# Mutating an antibody Fv against a transcriptional regulator

The target was a transcriptional regulator, possibly a single domain of it: MEKEEGFILSNKFRKAVFLEVAAGGKYVNEIAKKHHLFPKMVENAVADLKENGIIKDDGGLELTDTGKKIFTKLKGSDII

Starting Fv, with heavy chain (HC) and light chain (LC) each numbered sequentially: VH: QVQLQESGPGLVAPSQSLSITCTVSGFSLTSYEVNWVRQPPGKGLEWLGMIFQDGDTAYNSALKSRLSISKDNSKSQVFLKMNSLHTDDTARYYCARAEDNALDYWGQGTTVTVSS VL: DIVLTQSPASLSASVGETVTITCRASGNTRILLAWYQQKQGKSPQLLVYYTSKLADGVPSRFSGSGSGTQYSLKINSLQPDDFGSYYCQHNDYKSSTFGGGTKLEIK

The two are predicted to dock like this:
Amino acid sequence: MEKEEGFILSNKFRKAVFLEVAAGGKYVNEIAKKHHLFPKMVENAVADLKENGIIKDDGGLELTDTGKKIFTKLKGSDII
Amino acid sequence: QVQLQESGPGLVAPSQSLSITCTVSGFSLTSYEVNWVRQPPGKGLEWLGMIFQDGDTAYNSALKSRLSISKDNSKSQVFLKMNSLHTDDTARYYCARAEDNALDYWGQGTTVTVSS
Amino acid sequence: DIVLTQSPASLSASVGETVTITCRASGNTRILLAWYQQKQGKSPQLLVYYTSKLADGVPSRFSGSGSGTQYSLKINSLQPDDFGSYYCQHNDYKSSTFGGGTKLEIK
């Protein structure tokens, strides 16, 4: 799980998307607007996190079981 | 192909400001971060800061009050400014492209000497 | 902020030997650890990223390993072209730091 944690923390946009999805954010355009980010960077981060099994898209973005475990661990360590 | 090239003043007096331009080619500044790193003569590498794709920045906490990084995406240029120079700021200054956690392409660097 | 302590600061070894350079972090880096080689008078070149992934064109006699706070770069079958300085780096979404460097001299 250290590898997935590092993957999230190594990139500003992956970190931002991960945290927004954990907080209930569903859509790329809303995440991009909220953080004043280029939509393409948010789209790339979403694709990366999906490919690595951290988030999924079931009628909107949400954490996978793996994503939830990572969130709990990083929050418990006060990293996020 | 991917290239970065630094251009700076060479010699600068103490208490003045340093301005260095990094010109990039082979990639877009909207797709990759750029970092600044310096190396005093005969010494190790010191990270100065970075500028993200969206123009946000992060800096070495020890130098933050003296540093400013900006860019012009349309000109493919990244700018480093350092105020209140000391002789200790004499170094070779590099810009480097970041992909995730690594600096995969570096410029050749430019030497800046801070001397009376 | 993470502090990286490299050891040794300098090392002499013969061609054909295997050497190991270490990098200790003051906190967990989440495997976000890279290694660079810098030959005399040249810019640094990326060797390893994400602890163990080799950059394109890097010979397989280089390998990186580690986790948490302890990381290593191993060079098998040392070649004359391997002399120079080596730096570890930790980098995350908001900060970066380099180790103090290891100077490798070939006997």

None of these binders was made or assayed, so every structure and binding effect is a prediction.

## Design 1

With HC F52W in place, recognition of the target was predicted to improve over the starting Fv. In CDR-H2, Phe52 had rested against target Lys12. The larger indole kept that contact and reached Asn11, and the extra coverage probably outweighed LC Leu32 losing touch with target Leu9. This design became the baseline.

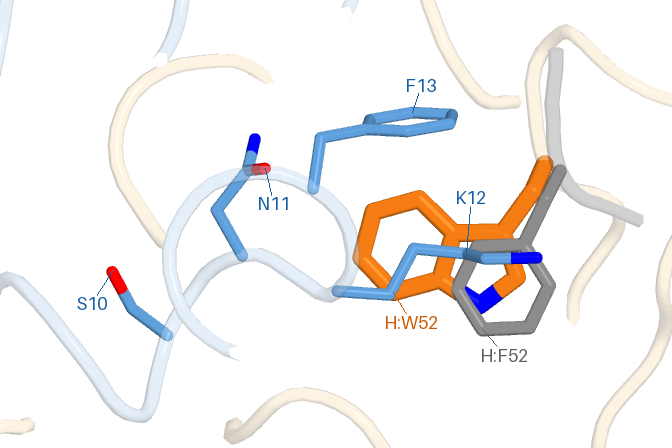
HC F52W near target Asn11 and Lys12, with the old side chain gray, the new one orange and target residues blue. Throughout, dashed lines are the polar contacts of just the one model drawn; the text goes by what most predictions agree on, which may be fewer bonds.

## Design 2

HC D54L, LC N28D and LC Y93L together produced far weaker predicted binding, and were discarded. The complex could not be modelled reliably, so only the old contacts offered clues. HC Asp54 had formed a salt bridge with target Lys12, which leucine cannot do. LC Tyr93 had spread its ring over target Leu9, Lys12 and Lys15, and LC Asn28 had grazed target Glu2, which might repel an aspartate.

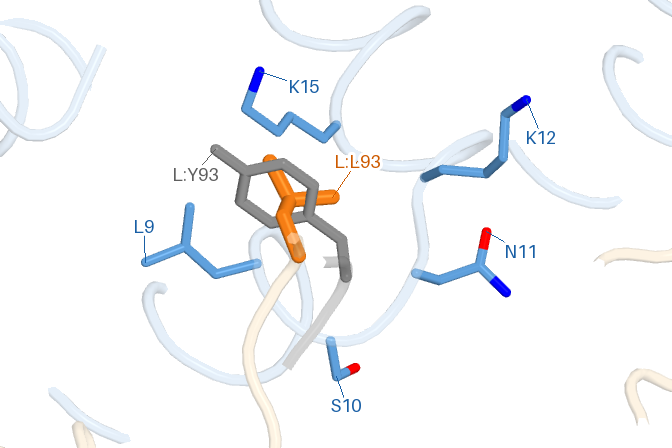
LC Y93L, superimposed on the earlier design's pose, near target Leu9, Lys12 and Lys15.

## Design 3

In the variant with LC D92N and Y93W, both in CDR-L3, computed recognition was better than in the baseline. Trp93 preserved the main-chain hydrogen bond with target Leu9 and the contacts with Leu9, Lys12 and Lys15, and extended to Ile79. A broad ring plausibly suited these aliphatic surfaces. LC Asn92, like the aspartate, only brushed target Leu9 and Ser10, while LC Arg30 gained a hydrogen bond to target Ser77. Either mutation could have been responsible, and both entered the baseline.

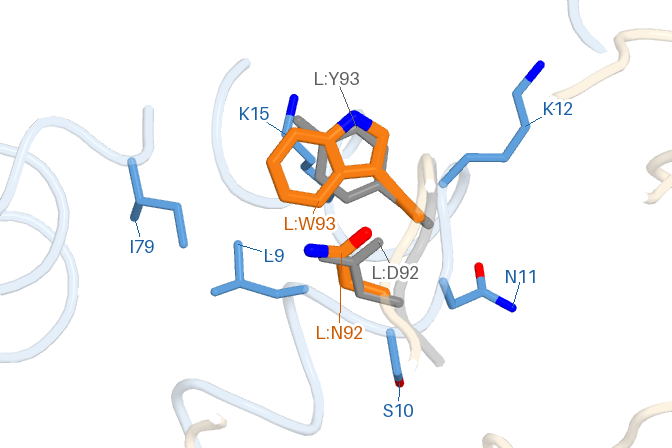
LC D92N and Y93W beside target Leu9, Lys12, Lys15 and Ile79.

## Design 4

LC R30L with N92L appeared strongly detrimental to predicted binding. In CDR-L1, Leu30 touched target Glu5 and Ile79 but gave up arginine's salt bridge to Glu5 and hydrogen bond to Ser77. LC Leu92 settled against target Leu9, while LC Trp93 lost its side-chain contacts with Leu9 and Ile79, and HC Trp52 lost target Asn11. The leucines may have disturbed their neighbors, and neither was kept.

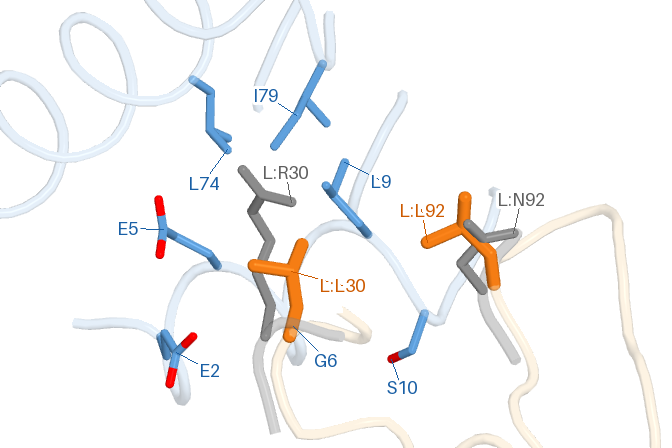
LC R30L and N92L near target Glu5, Leu9 and Ile79.

## Design 5

In this binder, HC E33A, LC R30Y and LC I31V boosted predicted binding and gave a new baseline. Tyr30 also surrendered arginine's polar bonds, but it lay against target Glu5 and the hydrophobic Leu9, Leu74 and Ile79. The salt bridge was thus not essential, perhaps because a ring covered this patch well. LC Val31 met target Glu2 and Lys3 as isoleucine had. HC position 33 made no lasting contact either way, and HC Asn101 eased away from target Ser10.

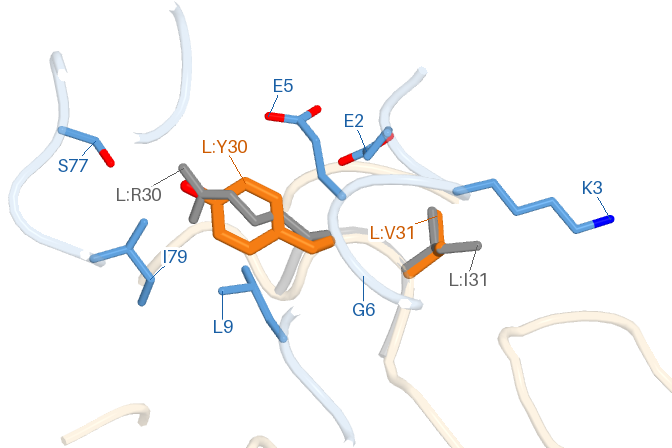
LC R30Y and I31V near target Glu2, Lys3, Glu5, Leu9 and Ile79.

## Design 6

When HC T30P was made, predicted recognition stayed about the same. Threonine and proline both merely skimmed target Met41, so this CDR-H1 position probably had little to gain or lose. The baseline kept threonine.

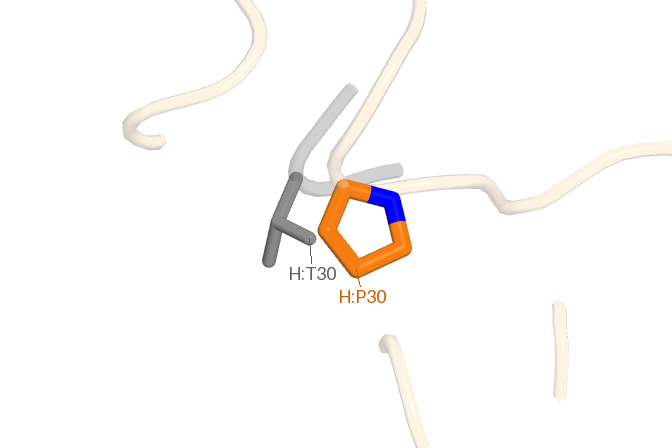
HC T30P, with no target residue near enough to be drawn.

## Design 7

LC Y30M and Y50R yielded much weaker modelled binding, and were dropped. Met30 retained only target Glu5, leaving the hydrophobic patch, and LC Leu32 lost target Leu9. In CDR-L2, Arg50 leaned on target Phe7 in place of tyrosine's hydrogen bond to Ser10. Losses at either site could have caused the decline.

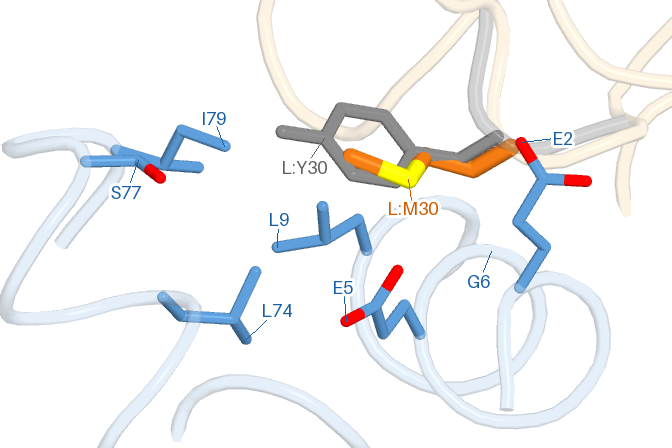
LC Y30M near target Glu5, Leu9, Leu74 and Ile79.

## Design 8

In the HC A58Y and N101A variant, predicted recognition surpassed the baseline, and both mutations were carried forward. Tyr58 in CDR-H2 came just within reach of target Lys12, where alanine had made no lasting contact. Ala101 in CDR-H3 grazed target Ser10, as asparagine had. Such faint contacts did not explain the gain.

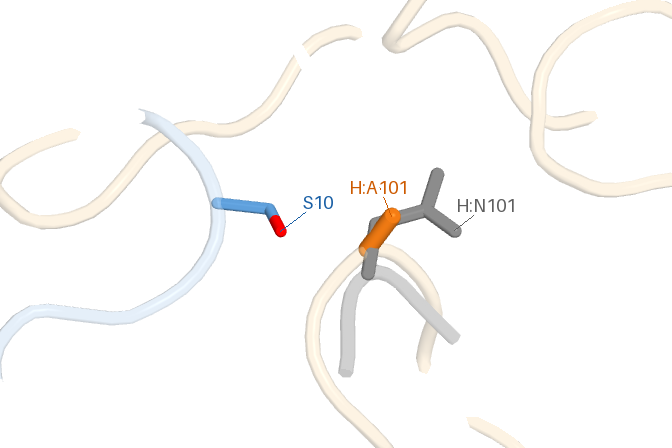
HC N101A beside target Ser10.

## Design 9

HC Q53L appeared detrimental to computed binding, so glutamine stayed. Both side chains lay against target Phe13, leaving no obvious cause in the contacts. Leucine might seem the natural partner for a phenyl ring, but a polar amide may have better suited a partly exposed CDR-H2 position.

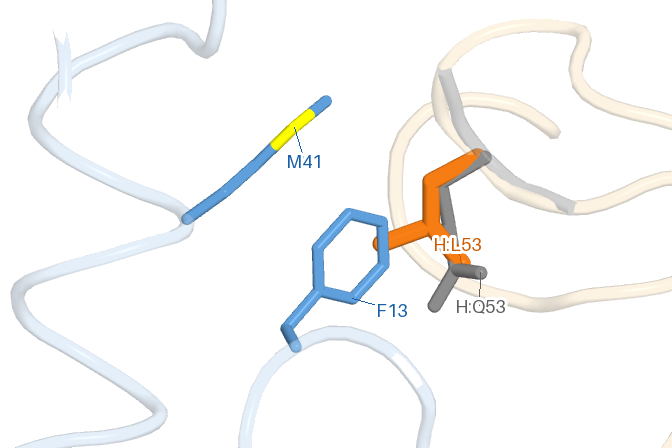
HC Q53L near target Phe13 and Met41.

## Design 10

Combining HC D100S, LC Y30L and LC L32F sharply reduced predicted binding, and the baseline stood. Ser100 in CDR-H3 lost aspartate's salt bridge to target Arg14. Leu30 kept target Glu5 and Leu9 but exchanged Leu74 for Ile79. Leu32 had fitted against target Gly6, Leu9 and Ser10, whereas Phe32 touched only Gly6, perhaps being too bulky to sit close to the helix. LC Val31 also lost target Glu2, and LC Tyr50 traded its Ser10 hydrogen bond for contact with Phe7.

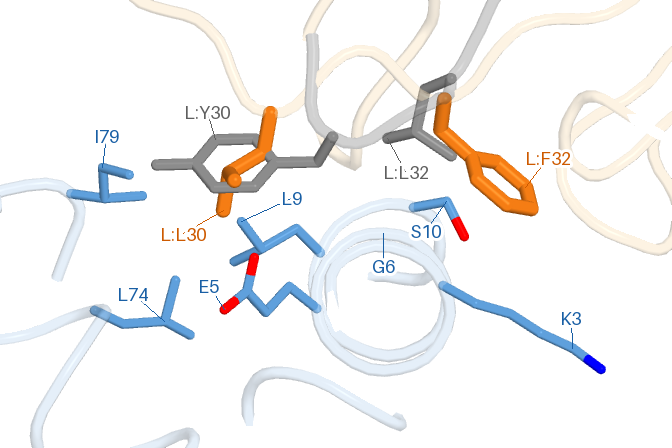
LC Y30L and L32F near target Glu5, Gly6, Leu9, Ser10 and Leu74.

## Design 11

With HC D56E, LC Y30H and LC L32I introduced, recognition was predicted to deteriorate, and none was adopted. Glu56 maintained the salt bridge to target Lys12, which made the LC changes likelier causes. The smaller, more polar His30 kept target Glu5 and Leu9 but missed Leu74. The β-branched Ile32 kept Gly6 and Ser10 but missed Leu9, and LC Tyr50 again lost its bond to Ser10.

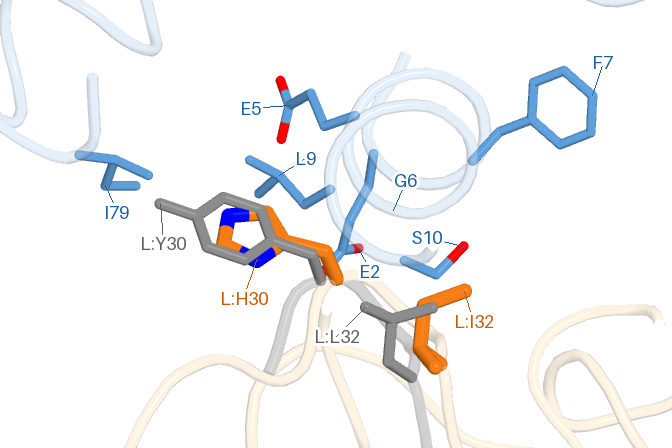
LC Y30H and L32I near target Glu5, Gly6, Leu9 and Ser10.

## Design 12

HC A98K with LC W93Y left expected binding essentially unaltered. Lys98 in CDR-H3 hydrogen-bonded to the main chain of target Ser10, which alanine had not reached. Tyr93 reproduced tryptophan's contacts, including hydrogen bonds to the Leu9 and Ile79 main chains, and added Asn11 and closer contact with Ile79. HC Asp100 also bonded to target Ser10, and LC Tyr50 met Phe7. These additions brought no net benefit, so the baseline remained.

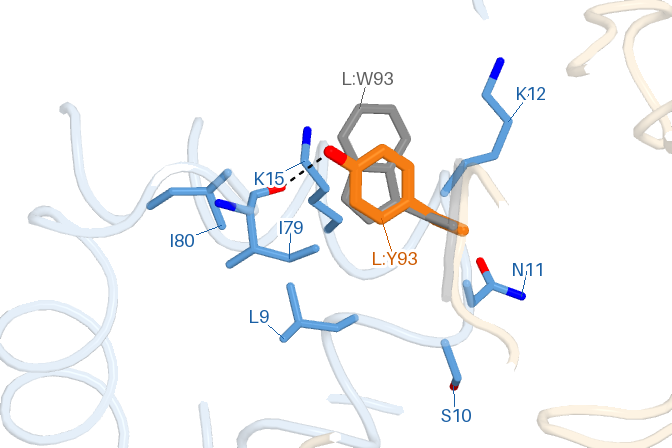
LC W93Y among target Leu9, Asn11, Lys12, Lys15 and Ile79.

## Design 13

In the LC Y30F and V31I variant, predicted recognition roughly equalled the baseline, which was retained. Phe30 covered target Glu5, Leu9 and Leu74 as tyrosine had, and Ile31 met Glu2 and Lys3 as valine had. Both conservative swaps seemed to preserve the fit.

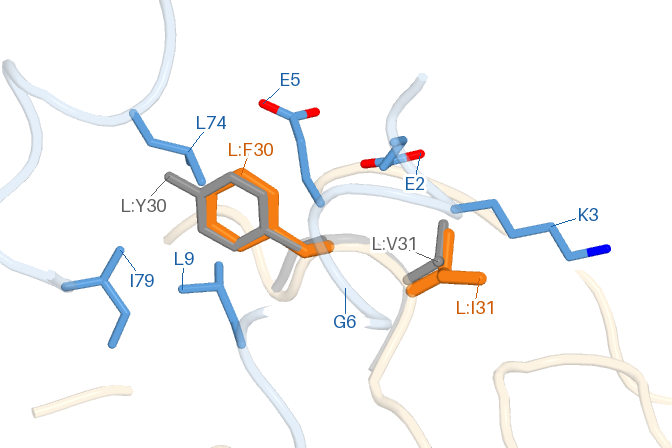
LC Y30F and V31I near target Glu2, Lys3, Glu5, Leu9 and Leu74.

## Design 14

LC Y30F alone appeared inconsequential for predicted binding, and Tyr30 stayed. The ring again contacted target Glu5, Leu9 and Leu74, suggesting that the hydroxyl contributed little. Comparison with design 13 also implied that valine and isoleucine were about equivalent at LC position 31.

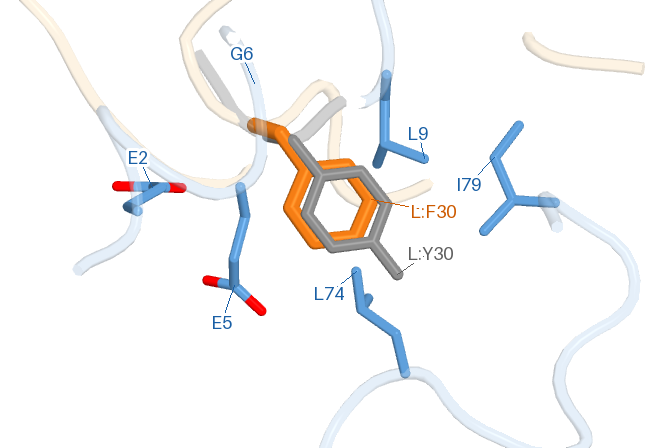
LC Y30F near target Glu5, Leu9 and Leu74.

## Design 15

HC Q53L paired with LC N92S greatly reduced modelled binding, and neither was kept. Leu53 still contacted target Phe13. In the baseline, LC Asn92 rested against target Ile79, whereas the shorter serine only brushed Leu9 and Ser10. LC Trp93 picked up target Asn11. Since Q53L alone had cost less, N92S probably deepened the loss.

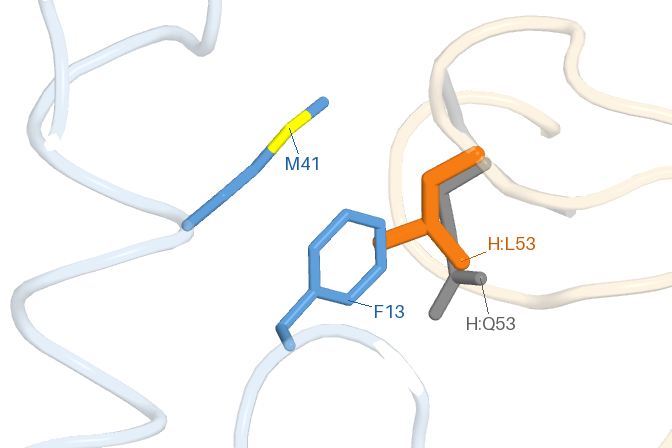
HC Q53L beside target Phe13 and Met41.

## Design 16

Once HC W52I and LC Y50A were made, predicted recognition fell steeply, and the baseline held. Ile52 kept target Lys12 but lost Asn11, while Ala50 forfeited the Ser10 hydrogen bond and made no lasting contact. LC Trp93 reached target Asn11, evidently without compensating. Removing either ring may have contributed.

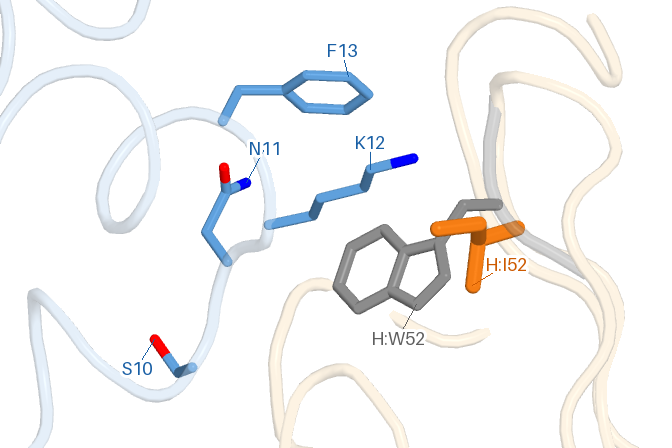
HC W52I near target Asn11 and Lys12.

## What the target wants from a binder

Design 8 was the best overall, with a confidently modelled interface and far better predicted binding than the starting Fv. It carried HC E33A, F52W, A58Y and N101A, and LC R30Y, I31V, D92N and Y93W.

Final sequences: VH: QVQLQESGPGLVAPSQSLSITCTVSGFSLTSYAVNWVRQPPGKGLEWLGMIWQDGDTYYNSALKSRLSISKDNSKSQVFLKMNSLHTDDTARYYCARAEDAALDYWGQGTTVTVSS VL: DIVLTQSPASLSASVGETVTITCRASGNTYVLLAWYQQKQGKSPQLLVYYTSKLADGVPSRFSGSGSGTQYSLKINSLQPDDFGSYYCQHNNWKSSTFGGGTKLEIK

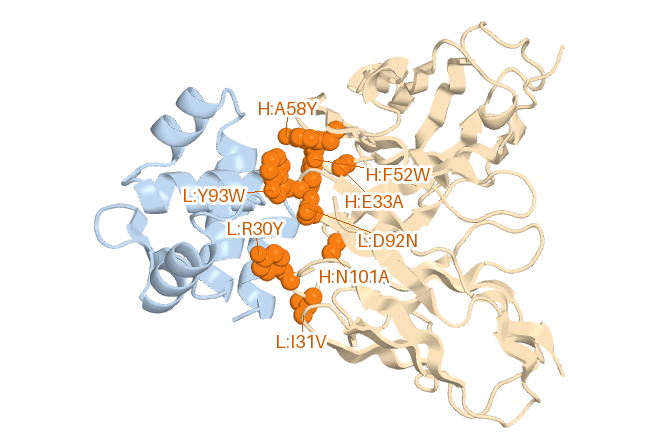
The final complex, with the target pale blue, the binder pale orange and side chains differing from the start as orange spheres.

The predictions favored aromatic rings at three sites: tryptophan at HC 52 over target Asn11 and Lys12; tyrosine or phenylalanine at LC 30 over Glu5, Leu9 and Leu74; and tryptophan, or probably tyrosine, at LC 93 over Leu9, Lys12 and Lys15. Between the LC rings, they favored leucine at LC 32 against the target helix and asparagine at LC 92 beside Ile79, with valine or isoleucine at LC 31.

The favored designs also kept acidic residues at HC 54 and 56 facing target Lys12 and at HC 100 facing Arg14, along with the LC Tyr50 hydrogen bond to Ser10.

The clearest change to avoid was leucine for HC Gln53. Designs that removed those charges, replaced the rings with aliphatic side chains, or altered LC Leu32 or Tyr50 also had weaker predicted binding, although those mutations came in combinations and their individual costs remained uncertain.